The target was a bacterial response regulator: MKKILVVEDDPVNQMILMDFLAANGYQTIAAASGPEGIEQFDKTGPDLCLVDVQLPRKNGFELVREIKSRGTSTPVLLMSAVYTDQDQSTRTVQLGTLADGYLTKPFDLVYLLAQVRQLLGEASG

The starting nanobody, numbered sequentially along its chain: QVQLQESGGGLVQPGGSLRLSCAASGSTSSIAVTGWYRQAPGKQREQVATISPLGRTKYADSVKGRFTISRDNAKNTVYLQMNSLKPEDTAVYYCNAYLLKGLLDTTESWGQGTQVTVSS

Co-folded model of the target and the binder:
């Protein structure tokens, strides 16, 4: 069973994502901050990370950089709120090359599942 | 879309127990998180407990060990068992549901509230 680390500080959003992924056959691990996310990544060795850009004390772009600096091939999928076109193009180009994909909130949970399956190399259904 | 109806409030002595019920009707398959909030006179509304359809729970620190949230999926009902009640628990208790229609962008539905009074 593949493990997914969910790094999300909003407890309602975290609960929704954890339930959805667990219902679709994944083991889920929660973290509510950048530091907790790194701790759980190191402790549990997840098969995929789902990371919110807006986190306390360490933003999600910095978390992706730190995860990738460990020399791991673990896919990282970013989630972000809608930004202006100017903000989105600048940030996406500069920081998005570190992540393996990104989702702009609000996003379709079925689309999230498709992205997760693709990044894990699972057959598309 | 979703209608929430609370019941079970009332007057109780300190140390007593009450069980609140929140019955949901309408588009209940869209409910992603259900919870209880409370508002005491002159205070801001605060989260008490939440529960997901798969049974994940979260509690405010002030009620941990005394309150238990649970659900009956067949009845579309969420319960709050309140034990060892204190005067500080006196408030209007509201049921809340976060609704999800396939997007991670929820809307909320609220009940009308039920009064809980703990007095010596």
């Amino acid at each position: 069973m593949k493990k997914i680390l969910v790094v999300e500080d909003d407890p309602v959003n975290q609960m929704i994502l954890m339930d959805f992924l667990a219902a679709n056959g994944y083991q889920t691990i929660a973290a509510a901050s950048g530091p907790e996310g790194i701790e759980q990544f190191d402790k549990t060795g997840p098969d995929l990370c789902l990371v919110d850009v807006q986190l306390p004390r360490k933003n999600g772009f910095e978390l992706v950089r730190e995860i990738k600096s460990r020399g791991t091939s673990t896919p990282v999928l970013l989630m972000s709120a809608v930004y202006t076109d100017q903000d989105q193009s600048t940030r996406t180009v500069q920081l998005g090359t570190l992540a393996d994909g990104y989702l702009t909130k609000p996003f379709d949970l079925v689309y999230l599942l498709a992205q997760v399956r693709q990044l894990l190399g699972e057959a598309s259904g | 879309q979703v209608q929430l109806q609370e019941s079970g409030g009332g007057l109780v002595q300190p140390g007593g127990s009450l069980r609140l019920s929140c019955a949901a009707s309408g588009s209940t398959s869209s409910i992603a998180v259900t919870g209880w909030y409370r508002q005491a006179p002159g205070k801001q509304r605060e989260q008490v407990a939440t529960i997901s359809p798969l049974g994940r729970t979260k509690y405010a620190d002030s009620v941990k060990g005394r309150f238990t949230i649970s659900r009956d999926n067949a009845k579309n009902t969420v319960y709050l068992q309140m034990n060892s009640l204190k005067p500080e628990d006196t408030a209007v208790y509201y049921c809340n549901a976060y609704l999800l229609k396939g997007l991670l962008d929820t809307t909320e539905s609220w009940g009308q509230g039920t009064q809980v009074t703990v007095s010596s």

All structures and binding outcomes here came from prediction, and none was measured.

The first step was the double swap R56->Q/L104->R. In CDR2, R56 lay against the target's M18, formed a salt bridge with D19 and hydrogen-bonded to T28. In CDR3, L104 nestled among the target's N13, I16, L17 and F107, pairing backbones with F107. The variant was predicted to lose affinity, and it could not be placed reliably on the target. Losing the salt bridge or putting a charge into a largely nonpolar site could each explain this. The starting design remained the template, the best design so far, on which the next swap was made.

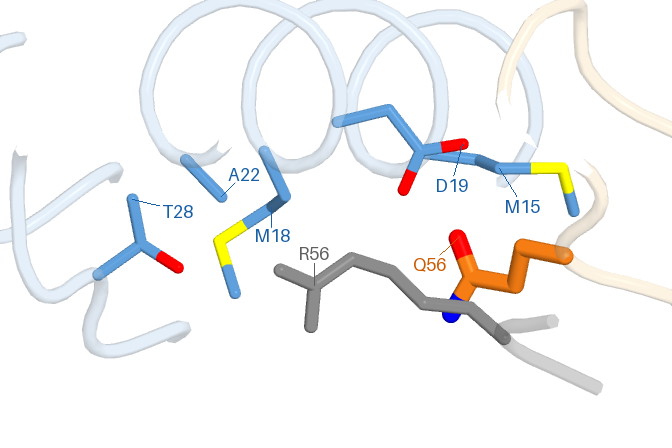
R56->Q beside target M15, M18, D19, A22 and T28, with the old side chain gray, the new one orange and target residues blue. Here and below, any dashes link polar atoms that lie close in one sampled model; only those that persist from model to model count as bonds in the text.

Next came T50->R in CDR2, where threonine only grazed the target's M15. Against the template, the variant was predicted to bind far tighter. R50 rested on the target's V12 and M15, probably because its long aliphatic stem spanned a gap that threonine could not. Binder L54 also gained target A23 and binder L100 gained I16, while binder K58 left P11. R50 was carried forward.

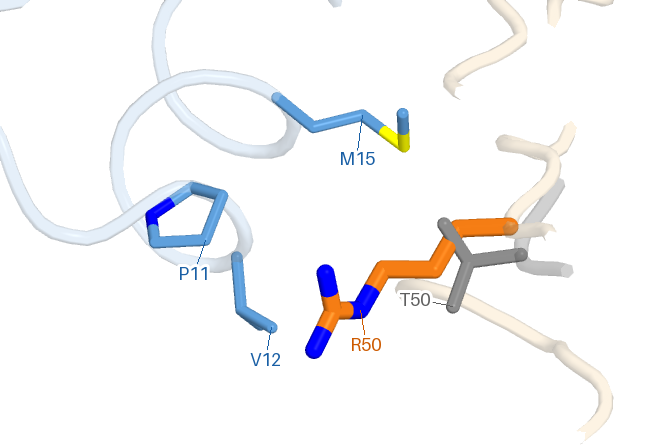
T50->R with target P11, V12 and M15.

A32->L enlarged a CDR1 residue that sat against the target's I16. With this swap, predicted binding weakened sharply, and no dependable pose emerged. Alanine likely already filled the room available against the target helix, leaving none for leucine. A32 stayed.

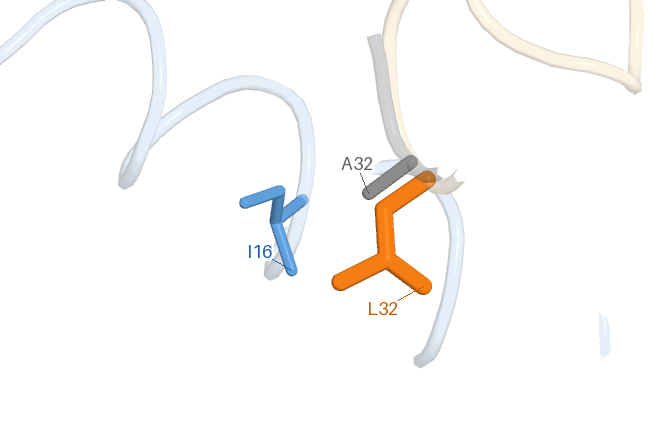
A32->L next to target I16.

R56->V replaced the arginine that now touched the target's M15 and M18, hydrogen-bonded to T28 and the M18 backbone, and paired with D19. In the presence of this swap, modelled binding appeared greatly diminished, with no trustworthy placement. Short, nonpolar valine could supply neither the charge nor the side-chain hydrogen bonds, which suggested that this polar network anchored CDR2. The swap was dropped.

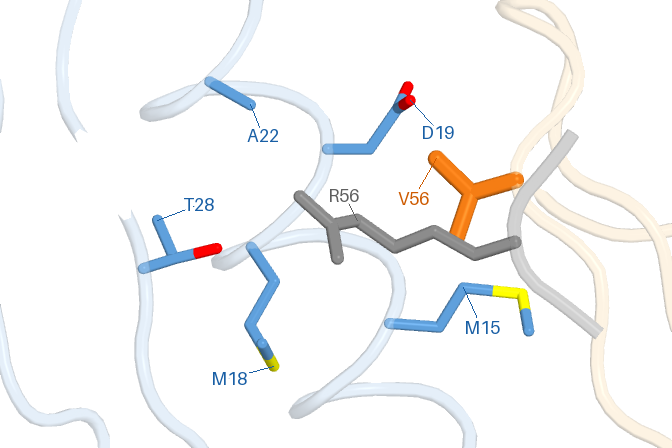
R56->V with target M15, M18, D19, A22 and T28.

K58->N changed a CDR2 lysine that only brushed the target's M15. The variant was predicted to gain affinity. N58 merely skimmed the target's P11 and M15, and binder S52 lost its packing on M15, so the contacts did not explain the gain. A compact, neutral residue may have sat more easily near the binder's R50. N58 joined the template.

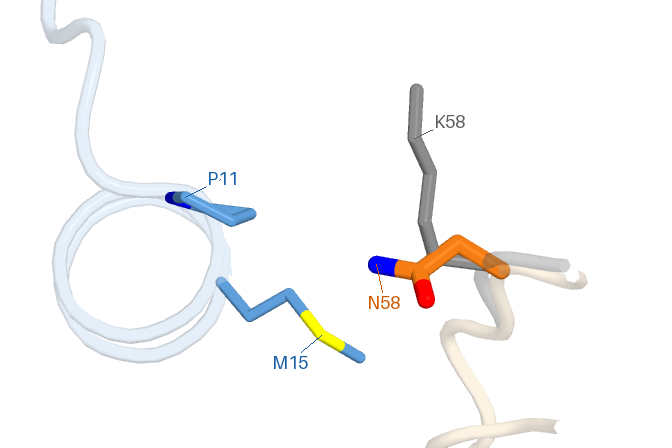
K58->N near target P11 and M15.

L104->F put a ring where leucine met the target's N13, I16, L17 and F107. Variant and template were predicted to bind about equally. F104 kept those contacts and the backbone bond to F107 and added target L109, while binder L103 lost F107. The site seemed to accept a larger hydrophobe, with gain and loss roughly cancelling. The template kept leucine for this round.

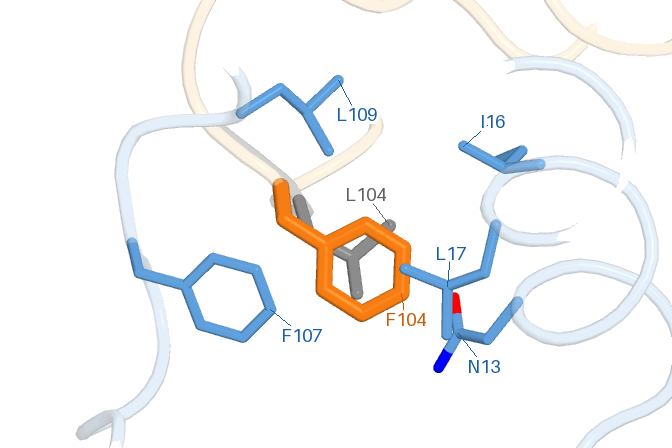
L104->F among target N13, I16, L17, F107 and L109.

R56->N/Y98->I altered both the arginine bound to the target's M18, D19 and T28 and a CDR3 tyrosine resting on V12. With the pair, computed binding weakened greatly. N56 held only a hydrogen bond to D19. I98 still touched V12, but binder V33 no longer did, and binder S52 regained M15. Given the valine result, losing arginine was the likelier cause, though I98 was not tested alone. Neither swap was kept.

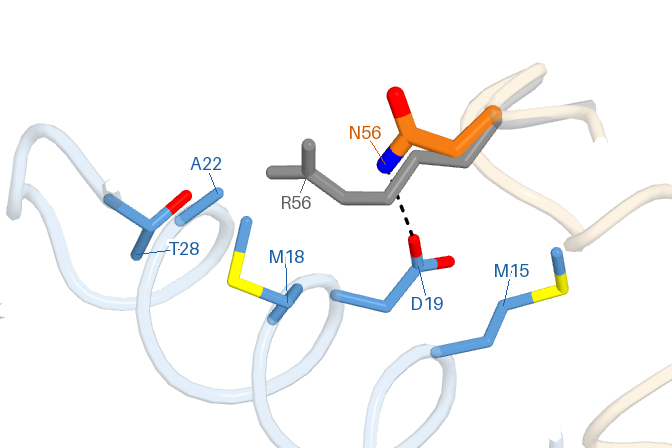
R56->N with target M15, M18, D19, A22 and T28.

In S52->M/L103->T, the CDR2 serine had hydrogen-bonded to the target's D19, and the CDR3 leucine had covered P106, F107 and D108. With both swaps present, predicted binding appeared much reduced, and the pose was uncertain. Methionine removed a hydroxyl and added bulk near D19, while threonine offered less nonpolar surface. Either could have been responsible, and the template was unchanged.

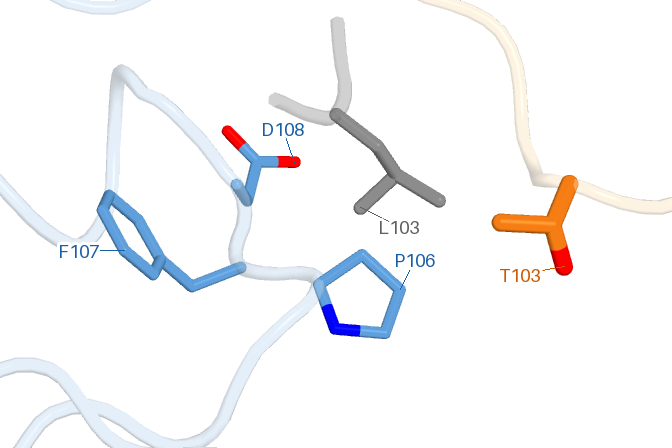
L103->T by target P106, F107 and D108, with the variant laid onto the earlier design's pose.

G102->R/L104->F changed two CDR3 residues that paired backbones with the target, G102 with L109 and L104 with F107. The leucine also touched N13, I16 and L17. This variant was predicted to gain affinity. Both backbone bonds were lost as the loop's contacts rearranged. R102 lay over the target's P106, F107 and D108, and F104 sat among E8, N13, L17, M79, K105, P106 and F107. Binder L103 took over the backbone bond to F107 and met L17, L109 and L112. Elsewhere, binder V33 gained I16, and S52 and N58 settled on M15.

Since L104->F alone had made little difference, R102 seemed necessary for the gain, perhaps by shifting the loop so that the ring could sit deeper. Both swaps entered the template.

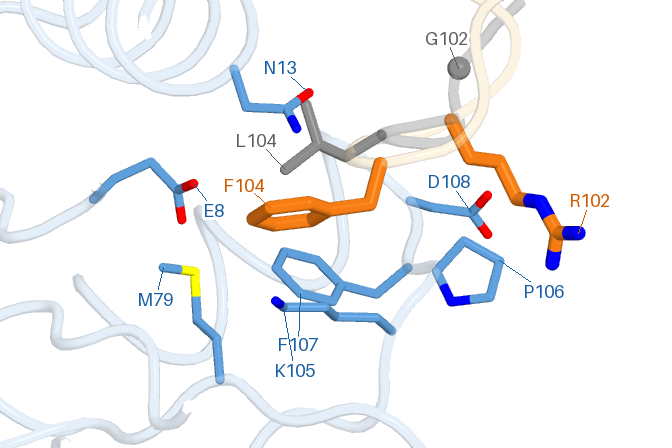
G102->R/L104->F with target E8, N13, M79, K105, P106, F107 and D108.

V33->L lengthened a CDR1 side chain lying on the target's V12, M15 and I16. Compared with the template, the variant was expected to bind about the same. L33 touched the same residues, while binder S52 slipped off M15. This nonpolar patch apparently accepted either aliphatic residue. V33 was retained.

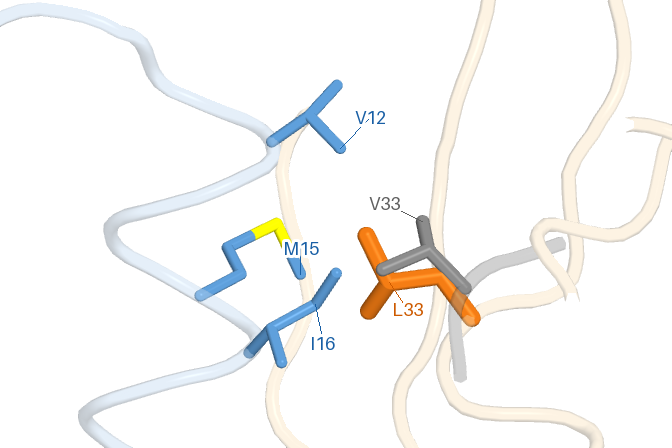
V33->L against target V12, M15 and I16.

R102->F exchanged the arginine lying across the target's P106, F107 and D108 for an aromatic residue. With this swap, predicted binding weakened. F102 kept F107 and D108 but lost P106. Binder L103 moved from target L112 toward N13 and I16, and binder F104 lost L17. A flexible, positive side chain probably suited the surface near acidic D108 better and helped seat its neighbours. R102 stayed.

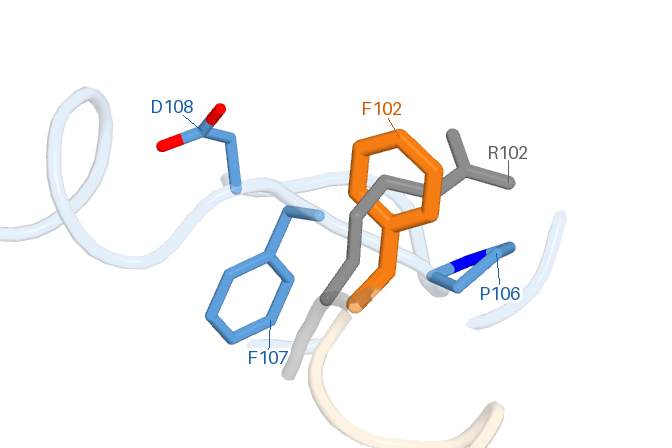
R102->F over target P106, F107 and D108.

L103->Y replaced the leucine that touched the target's L17, F107, L109 and L112 and paired backbones with F107. In its presence, modelled binding appeared essentially unaffected. Y103 kept the backbone bond, reached N13, I16, M79 and K105, and hydrogen-bonded to E8. Binder F104, however, lost E8 and N13, and binder V33 lost I16. The neighbouring rings seemed to compete for one pocket, leaving no net benefit. The template kept L103.

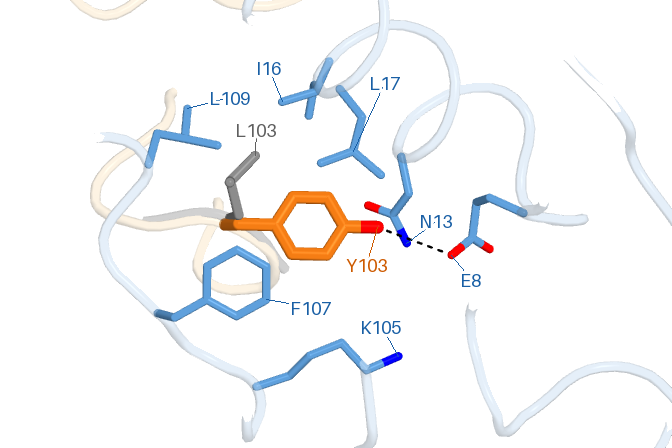
L103->Y with target E8, N13, I16, L17, K105, F107 and L109.

N58->Y enlarged the CDR2 residue now resting on the target's M15. The variant was predicted to lose affinity. Y58 hardly reached M15, and binder R50 shifted from target V12 to P11. The ring may have crowded R50, which would also fit asparagine's advantage over the longer lysine. N58 remained.

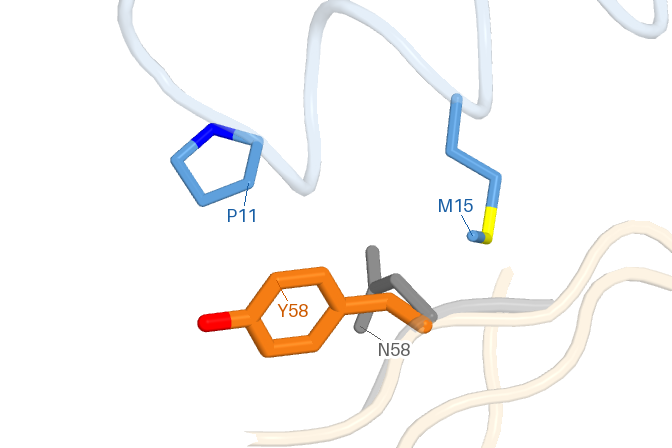
N58->Y near target P11 and M15.

V33->Y/T106->Y changed the valine on the target's V12, M15 and I16 and a CDR3 threonine at the fringe of I16. Against the template, the variant was predicted to bind far more weakly. Y33 traded V12 for D19, Y106 met V12 and N13, and binder L103 picked up I16. Meanwhile the binder's A32, R50 and S52 lost their packing on I16, V12 and M15, respectively. The added bulk probably disturbed a close fit along the helix, though neither tyrosine could be singled out. Both were discarded.

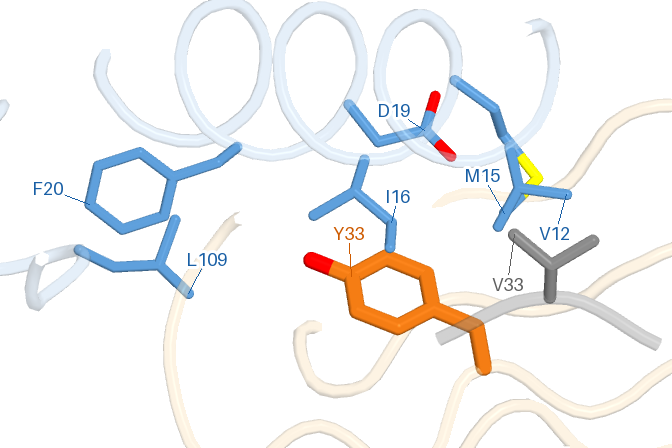
V33->Y with target V12, M15, I16, D19, F20 and L109.

F104->K replaced the ring seated among the target's E8, N13, L17, M79, K105, P106 and F107. With lysine there, computed binding fell steeply. K104 touched only N13 and K105, bringing its charge close to that of K105, and binder L103 traded target L112 for N13 and I16. Lost hydrophobic packing and charge repulsion were the likely causes, despite the nearby acidic E8. The earlier variant carrying R104 fitted this reading. F104 was kept.

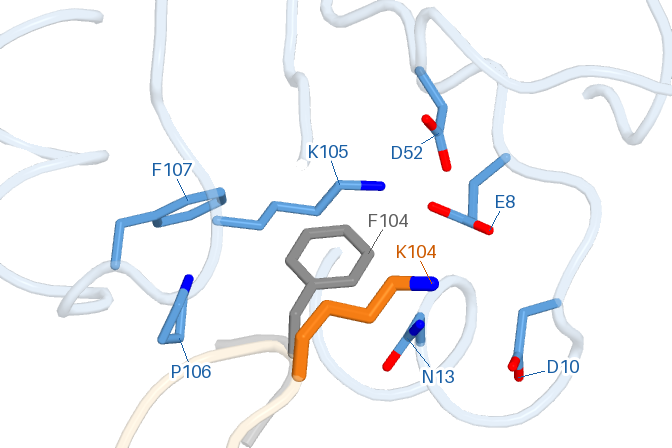
F104->K among target E8, D10, N13, D52, K105, P106 and F107.

L103->F again changed the leucine on the target's L17, F107, L109 and L112. In the presence of this swap, predicted binding appeared about the same. F103 touched only F107 and D108 and lost the backbone bond. Binder R102 gained a salt bridge to D108 and a backbone bond to L109, and binder F104 took up I16. Binder L100 left I16, while S52 and N58 left M15. The loop seemed to have found another, comparable arrangement. The template stood.

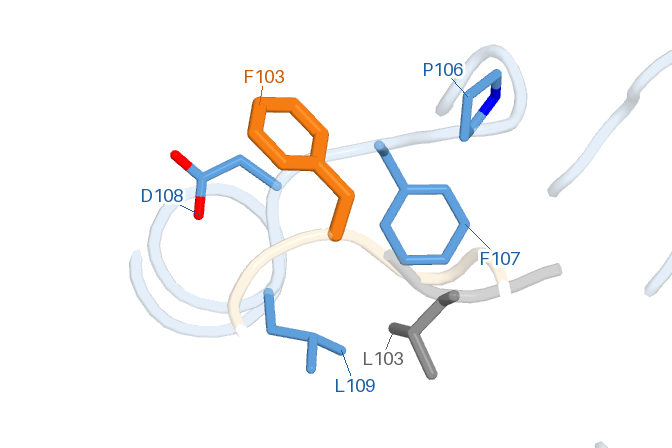
L103->F with target P106, F107, D108 and L109, the old binder laid onto the new pose.

L100->E/L103->Y changed two CDR3 leucines, the first on the target's I16 and L109 and the second on L17, F107, L109 and L112. The variant was predicted to lose much of its affinity. E100 made only glancing contact with I16 and L109. Y103 lay on P106, F107 and D108, keeping its backbone bond, and binder R102 exchanged its packing there for a salt bridge to D108. Binder F104 gained I16 and a backbone bond to F107. Because L103->Y alone had been tolerated, the loss pointed to glutamate, a poor match for nonpolar partners. Neither swap was adopted.

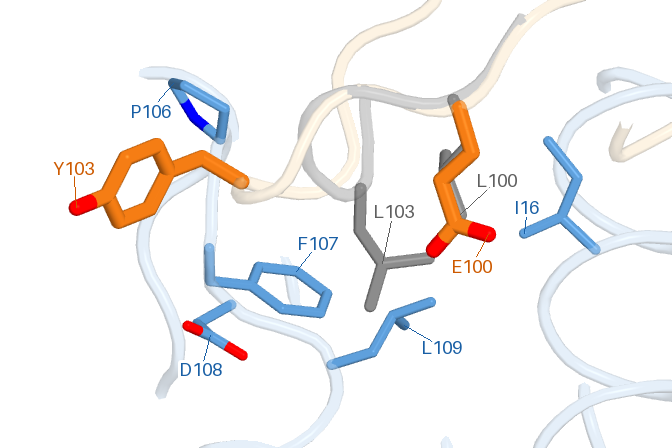
L100->E/L103->Y with target I16, P106, F107, D108 and L109, the old binder laid onto the new pose.

Y98->F removed the hydroxyl from the CDR3 tyrosine on the target's V12. Variant and template were predicted to bind alike. F98 still rested on V12, suggesting that the ring made the contact and the hydroxyl added little. Y98 stayed.

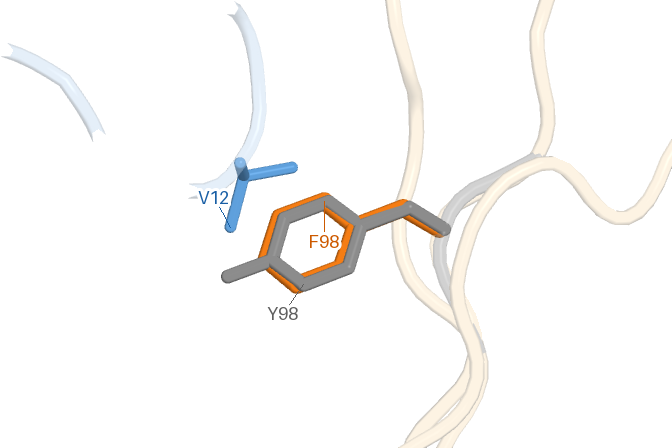
Y98->F against target V12.

The best design carried T50->R/K58->N/G102->R/L104->F. It had a confidently modelled interface and was predicted to bind far better than the start.

Its sequence was: QVQLQESGGGLVQPGGSLRLSCAASGSTSSIAVTGWYRQAPGKQREQVARISPLGRTNYADSVKGRFTISRDNAKNTVYLQMNSLKPEDTAVYYCNAYLLKRLFDTTESWGQGTQVTVSS

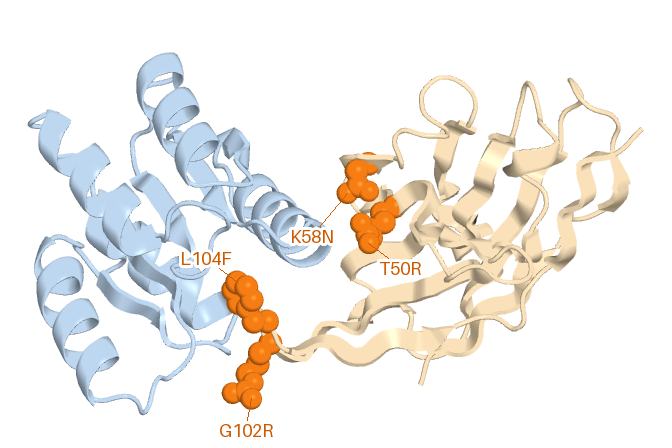
The whole final complex, with the target pale blue, the binder pale orange and side chains that differ from the start shown as orange spheres.

Overall, the predictions favored a close nonpolar fit along the target's V12, M15 and I16. On the binder, that meant a small residue at 32, valine or leucine at 33, the long reach of arginine at 50, a compact residue at 58, and tyrosine or phenylalanine at 98. Beside this patch, they favored a polar anchor on the target's D19, made by binder R56, the S52 hydroxyl and the backbone of L54. Every variant lacking R56 fared worse.

In CDR3, they favored leucine at 100 against the target's I16 and L109, and arginine at 102 over P106 to D108, paired with phenylalanine at 104 in the pocket by L17, M79 and F107. Position 103 accepted leucine, phenylalanine or tyrosine. The changes to avoid, by these predictions, were extra bulk at 32 or 58, a ring at 102, charge at 100 or 104, and the paired tyrosines at 33 and 106. New contacts offered little predicted benefit when they displaced those of a neighbouring residue.